Client: The target is an HMA domain-containing protein from the Terrabacteria group: MKQVTLKIDGMKCGMCEAHINDNVRHLDGIKKVSSSHIKGTCQIVCEDNVSIEDIKGAITKDGYHVLDEESSPYEKKGLFARIFKK

The starting antibody Fv, numbered sequentially along each chain, is: VH: QVQLVQSGAEVKKPGASVKVSCKASGYTFTDYYIHWVRQAPGQGLEWMGYINIDNGQTKYNEKFKGKATMTSDTSASTAYMELSSLRSDDTAVYYCARPGGTGGVYFAYWGQGTTVTVSS VL: DIVMTQSPSTLSASVGDRVTITCKASQSVENSLAWYQQKPGKAPKLLISDATTLQSGVPSRFSGSGSGTEFTLTISSLQPDDFATYFCQQPYGVPATFGQGTKLEIK

Consultant: All structures and outcomes here are computed predictions, untested by experiment.

Client: Heavy Y33 in CDR-H1 rests against target H19 and D62 and hydrogen-bonds to N23 and D62. Would heavy Y33L compromise the binder's hold?

Consultant: Yes, it is predicted to compromise it severely. No reliable bound arrangement emerges, so the new contacts are unknown. Leucine presumably cannot replace a ring that packs while positioning a hydroxyl. The starting design remains the incumbent, our best so far.

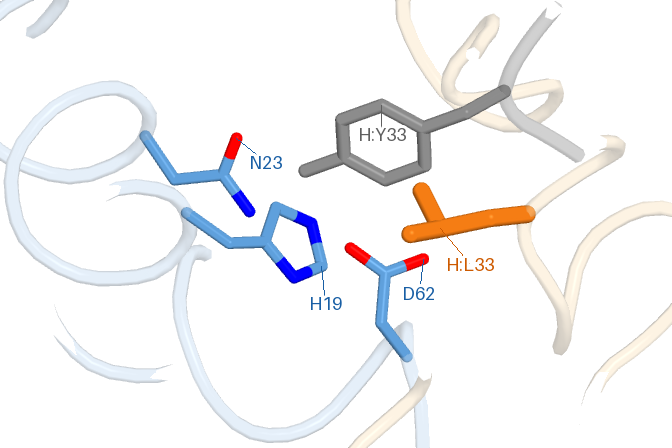
Heavy Y33L is shown with target H19, N23 and D62, with the old side chain gray, the new one orange and target residues blue. In every panel, a dashed line is a polar contact in that particular model; some don't hold up in repeat predictions, and the text doesn't count them.

Client: Heavy D54 in CDR-H2 touches target K61 and forms a salt bridge with it. Frankly, is heavy D54R bad news for binding?

Consultant: No, good news: predicted binding rises. Arginine still lies against target K61 but pairs its charge with D62. Its long side chain probably suits doing both at once. This variant becomes the incumbent.

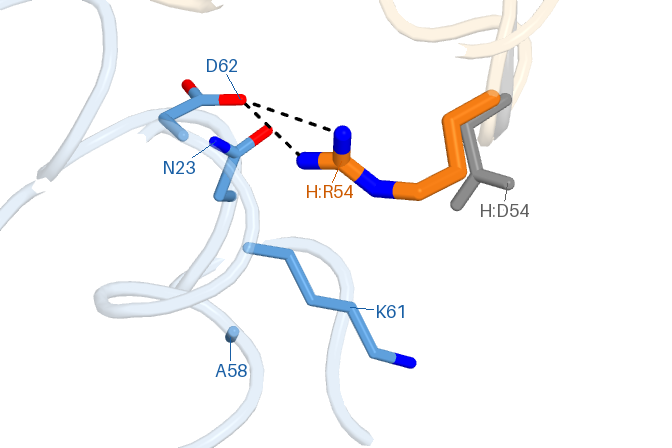
Heavy D54R is shown with target N23, A58, K61 and D62.

Client: The backbone of heavy G103 in CDR-H3 hydrogen-bonds to target Y64 and the backbone of D62. Would heavy G103I strengthen the grip?

Consultant: No, modelled binding stays roughly where it was. Isoleucine trades those bonds for packing against target G10, D62, G63 and Y64, while light Y92 loses its contact with target C13 and its hydrogen bond to H37. Gains and losses may cancel, and the incumbent stays.

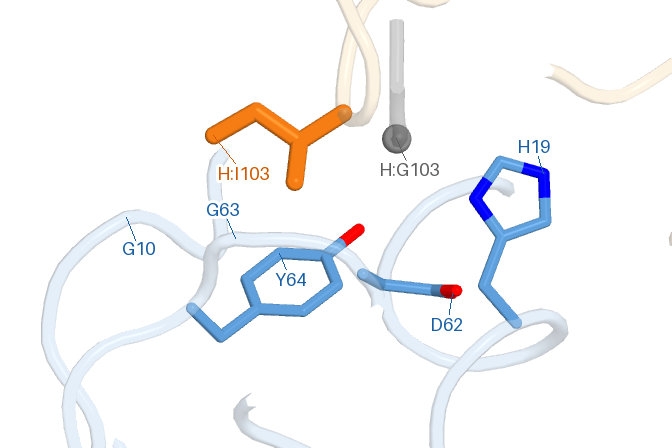
Heavy G103I is shown with target G10, H19, D62, G63 and Y64.

Client: Heavy Q57 in CDR-H2 leans on target H26 and hydrogen-bonds to it and to the D22 backbone. If the binder carried heavy Q57N, would binding get stronger?

Consultant: No, it is expected to stay about the same. The shorter amide makes the same contacts, which probably explains the tie. The incumbent keeps glutamine.

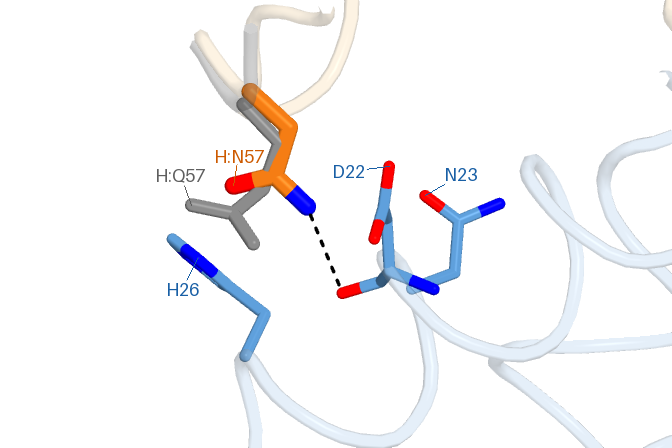
Heavy Q57N is shown with target D22, N23 and H26.

Client: Heavy N55 in CDR-H2 hydrogen-bonds to target N23 and touches H26. What do you predict for target engagement with heavy N55D?

Consultant: Probably weaker engagement. Aspartate still touches target H26 but loses the N23 bond, perhaps because it lacks the amide's hydrogen-bond donor. Heavy Y50 also loses contact with target M15, and a new bond from heavy T102 to the target K61 backbone apparently cannot compensate.

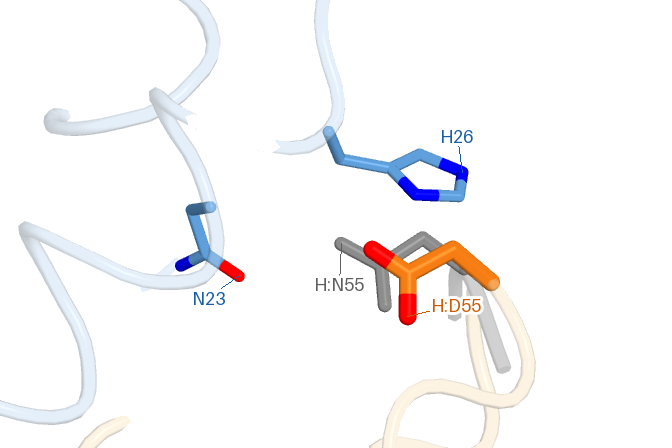
Heavy N55D is shown with target N23 and H26.

Client: Back to heavy Y33, which engages target H19, N23 and D62. Would heavy Y33N compromise the hold?

Consultant: Yes, the predicted loss is large. The binder cannot be placed with confidence. Asparagine can form hydrogen bonds, but likely lacks the reach and broad packing surface of tyrosine.

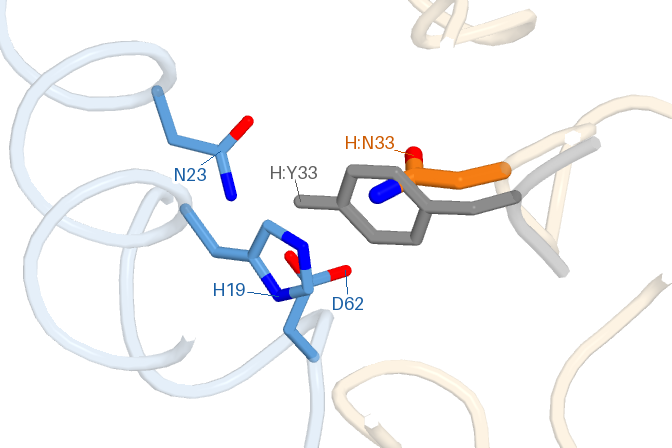
Heavy Y33N is shown with target H19, N23 and D62.

Client: Light Y92 in CDR-L3 contacts target C13 and H37, hydrogen-bonds to H37, and bonds backbone to backbone with G14. Is light Y92I bad news?

Consultant: Yes, predicted binding suffers badly. Isoleucine keeps the packing and backbone bond but loses the hydrogen bond to target H37, and heavy K59 slips off target A18. The lost bond may contribute, as may exchanging a flat ring for a branched side chain.

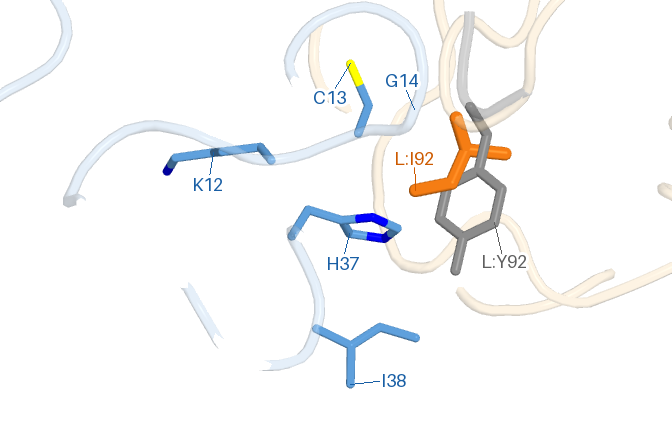
Light Y92I is shown with target K12, C13, G14, H37 and I38.

Client: Heavy K59 in CDR-H2 lies against target A18 and forms a salt bridge with D22. Would heavy K59A strengthen the grip?

Consultant: No, it weakens the modelled grip. Alanine only grazes target D22. A salt bridge appears between light D50 and target K12, but seemingly does not make up for the lost reach and charge.

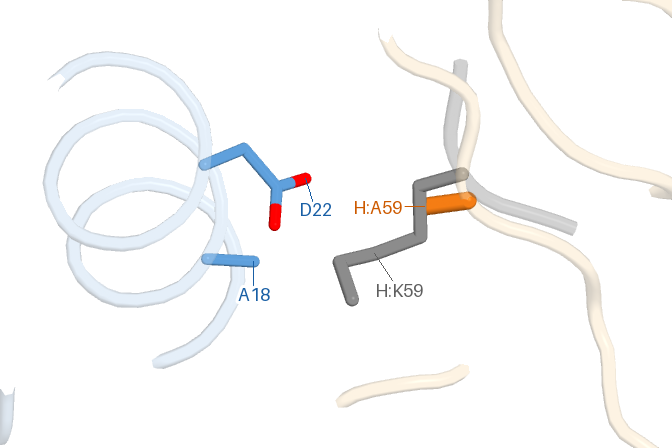
Heavy K59A is shown with target A18 and D22.

Client: Heavy Y50 in CDR-H2 presses against target M15 and H19 and hydrogen-bonds to D22. With heavy Y50T, would binding get stronger?

Consultant: No, it is predicted to weaken sharply instead. There is no dependable complex to inspect, but threonine is probably too short to span those three helix residues, despite having a hydroxyl.

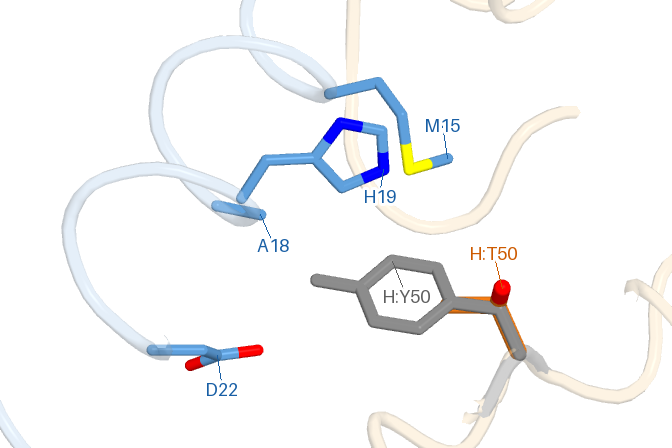
Heavy Y50T is laid onto the earlier design's pose, with target M15, A18, H19 and D22.

Client: Light Y92 again, beside target C13, G14 and H37. Predict the consequence of light Y92L.

Consultant: Probably weaker engagement. Leucine retains the packing and backbone bond without the hydrogen bond to target H37, while light E30 gains contact with that histidine. This may soften the loss relative to isoleucine, but neither aliphatic residue matches tyrosine.

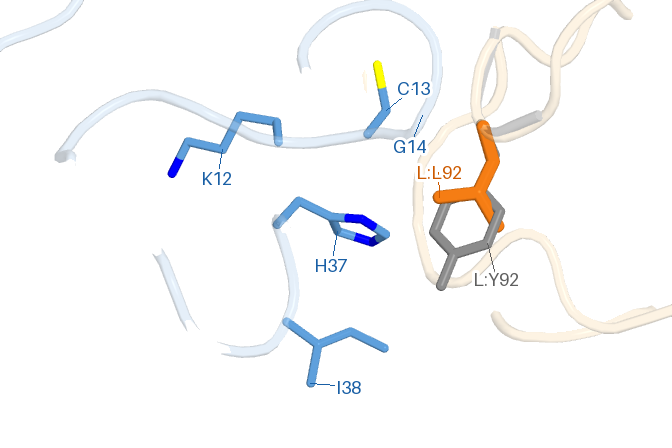
Light Y92L is shown with target K12, C13, G14, H37 and I38.

Client: Would heavy Y33M compromise the hold, given that tyrosine's contacts with target H19, N23 and D62?

Consultant: Yes, the computed hold is far weaker, again without a trustworthy placement. Flexible methionine fares as poorly as leucine and asparagine, suggesting that this site needs the ring, its hydroxyl or both.

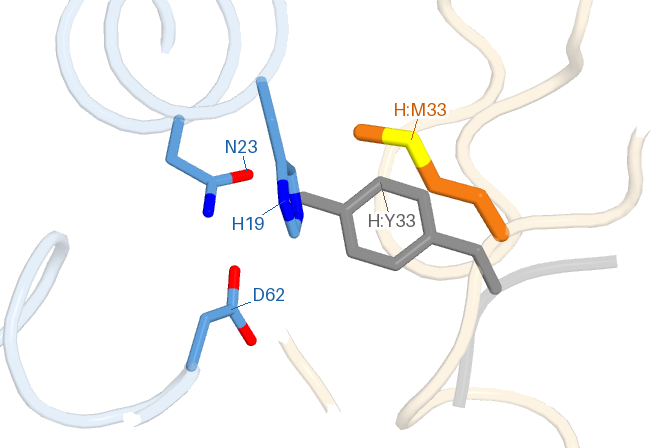
Heavy Y33M is shown with target H19, N23 and D62.

Client: Heavy Q57 touches target H26 and hydrogen-bonds to both H26 and the D22 backbone. Honestly, is heavy Q57I bad news?

Consultant: No, very good news: predicted binding rises greatly. Isoleucine gives up both bonds and nestles against target D22 and H26. Since the two amides perform alike, their bonds may add little over bonding to water, whereas burying a nonpolar side chain could pay. The incumbent now carries heavy D54R/Q57I.

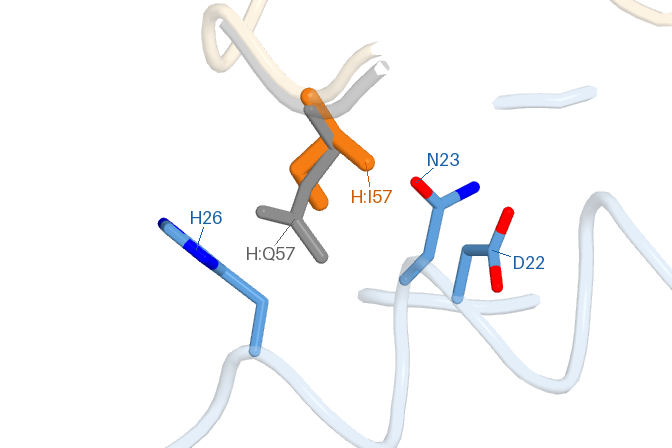
Heavy Q57I is shown with target D22, N23 and H26.

Client: In this incumbent, heavy G103 bonds backbone to backbone with target D62. Would heavy G103K strengthen the grip?

Consultant: No, computed binding hardly moves. Lysine loses that bond and lies along target G63 and Y64. Heavy T102 stops packing against target D62, and light Y92 loses its bond to target H37. It looks like an even exchange, so glycine stays.

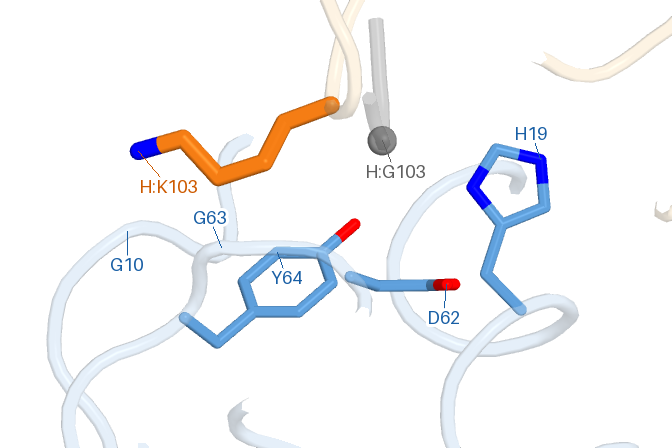
Heavy G103K is shown with target G10, H19, D62, G63 and Y64.

Client: Light S32 in CDR-L1 just brushes target K12 and C13. If the binder carried light S32L, would binding get stronger?

Consultant: No, it is expected to become much weaker. Leucine makes fuller contact with both, but light Y92 loses its packing against target C13 and its bond to H37. Crowding is possible, though those same losses accompany heavy G103I without a net penalty, so the contacts do not fully explain the drop.

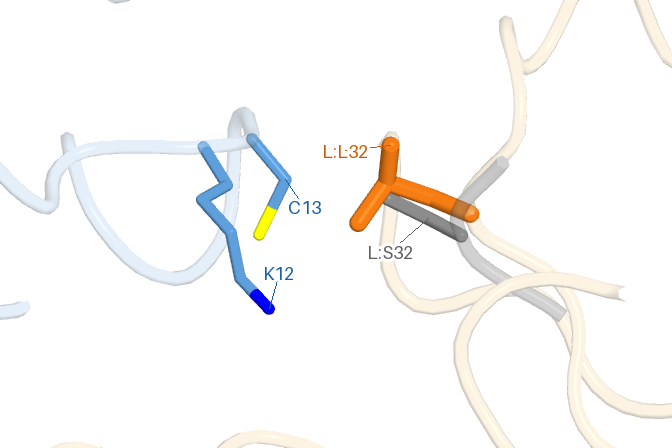
Light S32L is shown with target K12 and C13.

Client: Heavy G103 still has its backbone bond to target D62. What do you predict for heavy G103I, now alongside heavy D54R/Q57I?

Consultant: Probably stronger engagement. Isoleucine exchanges that bond for packing against target G10, G63 and Y64, and heavy N52 gains a hydrogen bond to target D62. Heavy T102 loses its packing against target D62, and light Y92 its contact with target C13 and bond to H37. The new bond may help explain why a previously neutral replacement pays in this background. Heavy D54R/Q57I/G103I becomes the incumbent.

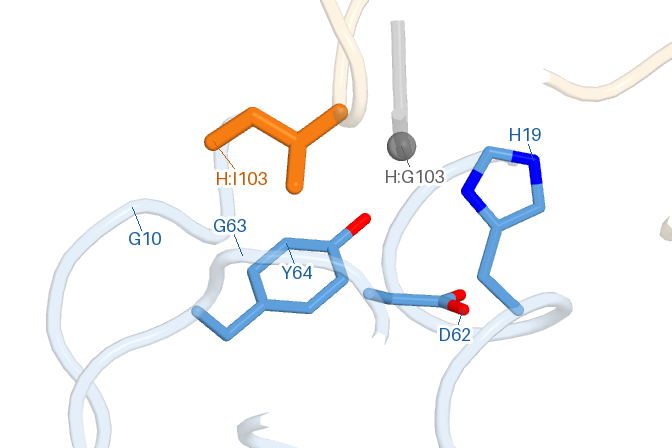
Heavy G103I is shown with target G10, H19, D62, G63 and Y64.

Client: Heavy I103 now sits against target G10, G63 and Y64. Would heavy I103S compromise the hold?

Consultant: Yes, the modelled hold weakens greatly. Serine restores the backbone bond to target D62 but packs only against Y64. Nonpolar coverage of these loops appears to be worth more than that bond.

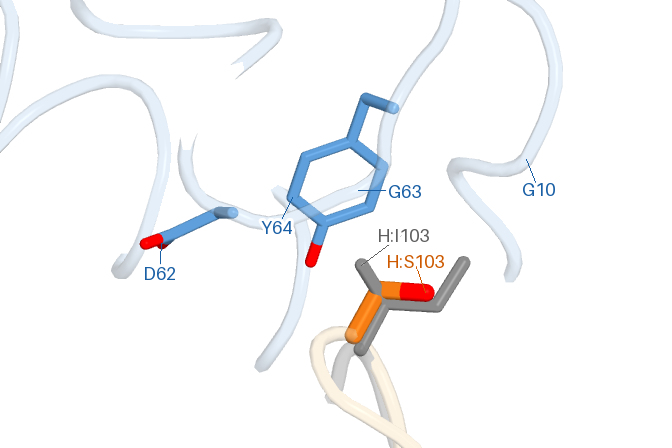
Heavy I103S is shown with target G10, D62, G63 and Y64.

Client: Starting from that same isoleucine against target G10, G63 and Y64, is heavy I103Y bad news?

Consultant: Yes, predicted binding suffers heavily. Tyrosine touches the same three residues, so the contacts do not explain it. Taken with glycine, serine and lysine, it suggests that a compact, branched shape fits best.

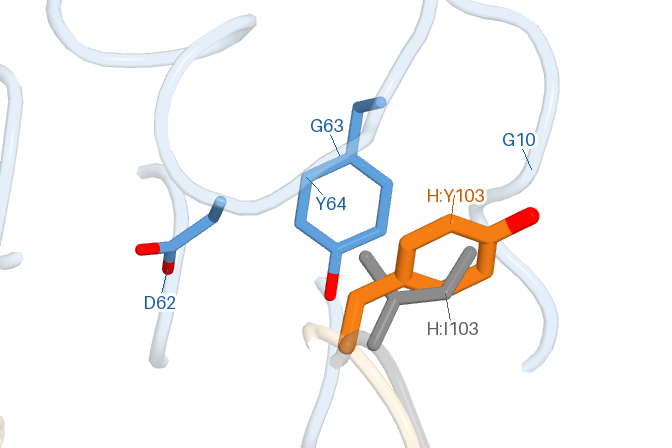
Heavy I103Y is shown with target G10, D62, G63 and Y64.

Client: Heavy V105 in CDR-H3 contacts target C13 and M15. Would heavy V105Y strengthen the grip?

Consultant: No, it greatly weakens the predicted grip. Tyrosine keeps both contacts and adds target C16 and H19, but heavy N52 loses its bond to target D62, and heavy I103 leaves target G10. The larger ring may push neighboring contacts out of place.

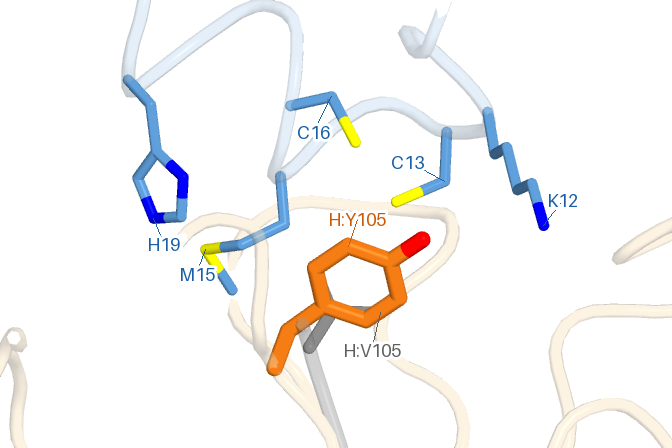
Heavy V105Y is shown with target K12, C13, M15, C16 and H19.

Client: Which design is best overall?

Consultant: The one carrying heavy D54R/Q57I/G103I, which has a confidently modelled interface and is predicted to bind far better than the start: VH: QVQLVQSGAEVKKPGASVKVSCKASGYTFTDYYIHWVRQAPGQGLEWMGYINIRNGITKYNEKFKGKATMTSDTSASTAYMELSSLRSDDTAVYYCARPGGTIGVYFAYWGQGTTVTVSS VL: DIVMTQSPSTLSASVGDRVTITCKASQSVENSLAWYQQKPGKAPKLLISDATTLQSGVPSRFSGSGSGTEFTLTISSLQPDDFATYFCQQPYGVPATFGQGTKLEIK

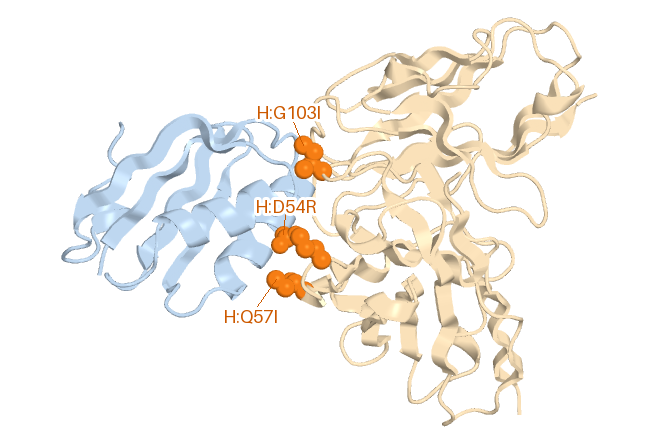
The whole final complex shows the target in pale blue, the binder in pale orange and side chains differing from the start as orange spheres.

Client: What does this target want from a binder?

Consultant: The predictions favor tyrosines at heavy 33 and 50, combining packing and hydrogen bonds across target M15, H19, D22, N23 and D62. They also favor tyrosine at light 92 beside target H37, although its hydrogen bond to that histidine appears dispensable. Positive side chains at heavy 54 and 59 suit target D62 and D22 respectively, and a neutral amide at heavy 55 suits target N23.

Compact nonpolar residues do best elsewhere: isoleucine at heavy 57 against target D22 and H26, valine at heavy 105 against target C13 and M15, and, once heavy I57 is present, isoleucine at heavy 103 against target G10, G63 and Y64. Heavy W47, light P91 and light V94 also meet target M15, but their importance is untested.

The predictions argue against swapping those tyrosines for nonaromatic residues, trimming heavy K59, making heavy 55 acidic, putting serine or tyrosine at heavy 103, or adding bulk at light 32 or heavy 105, where extra contact comes with much weaker predicted binding.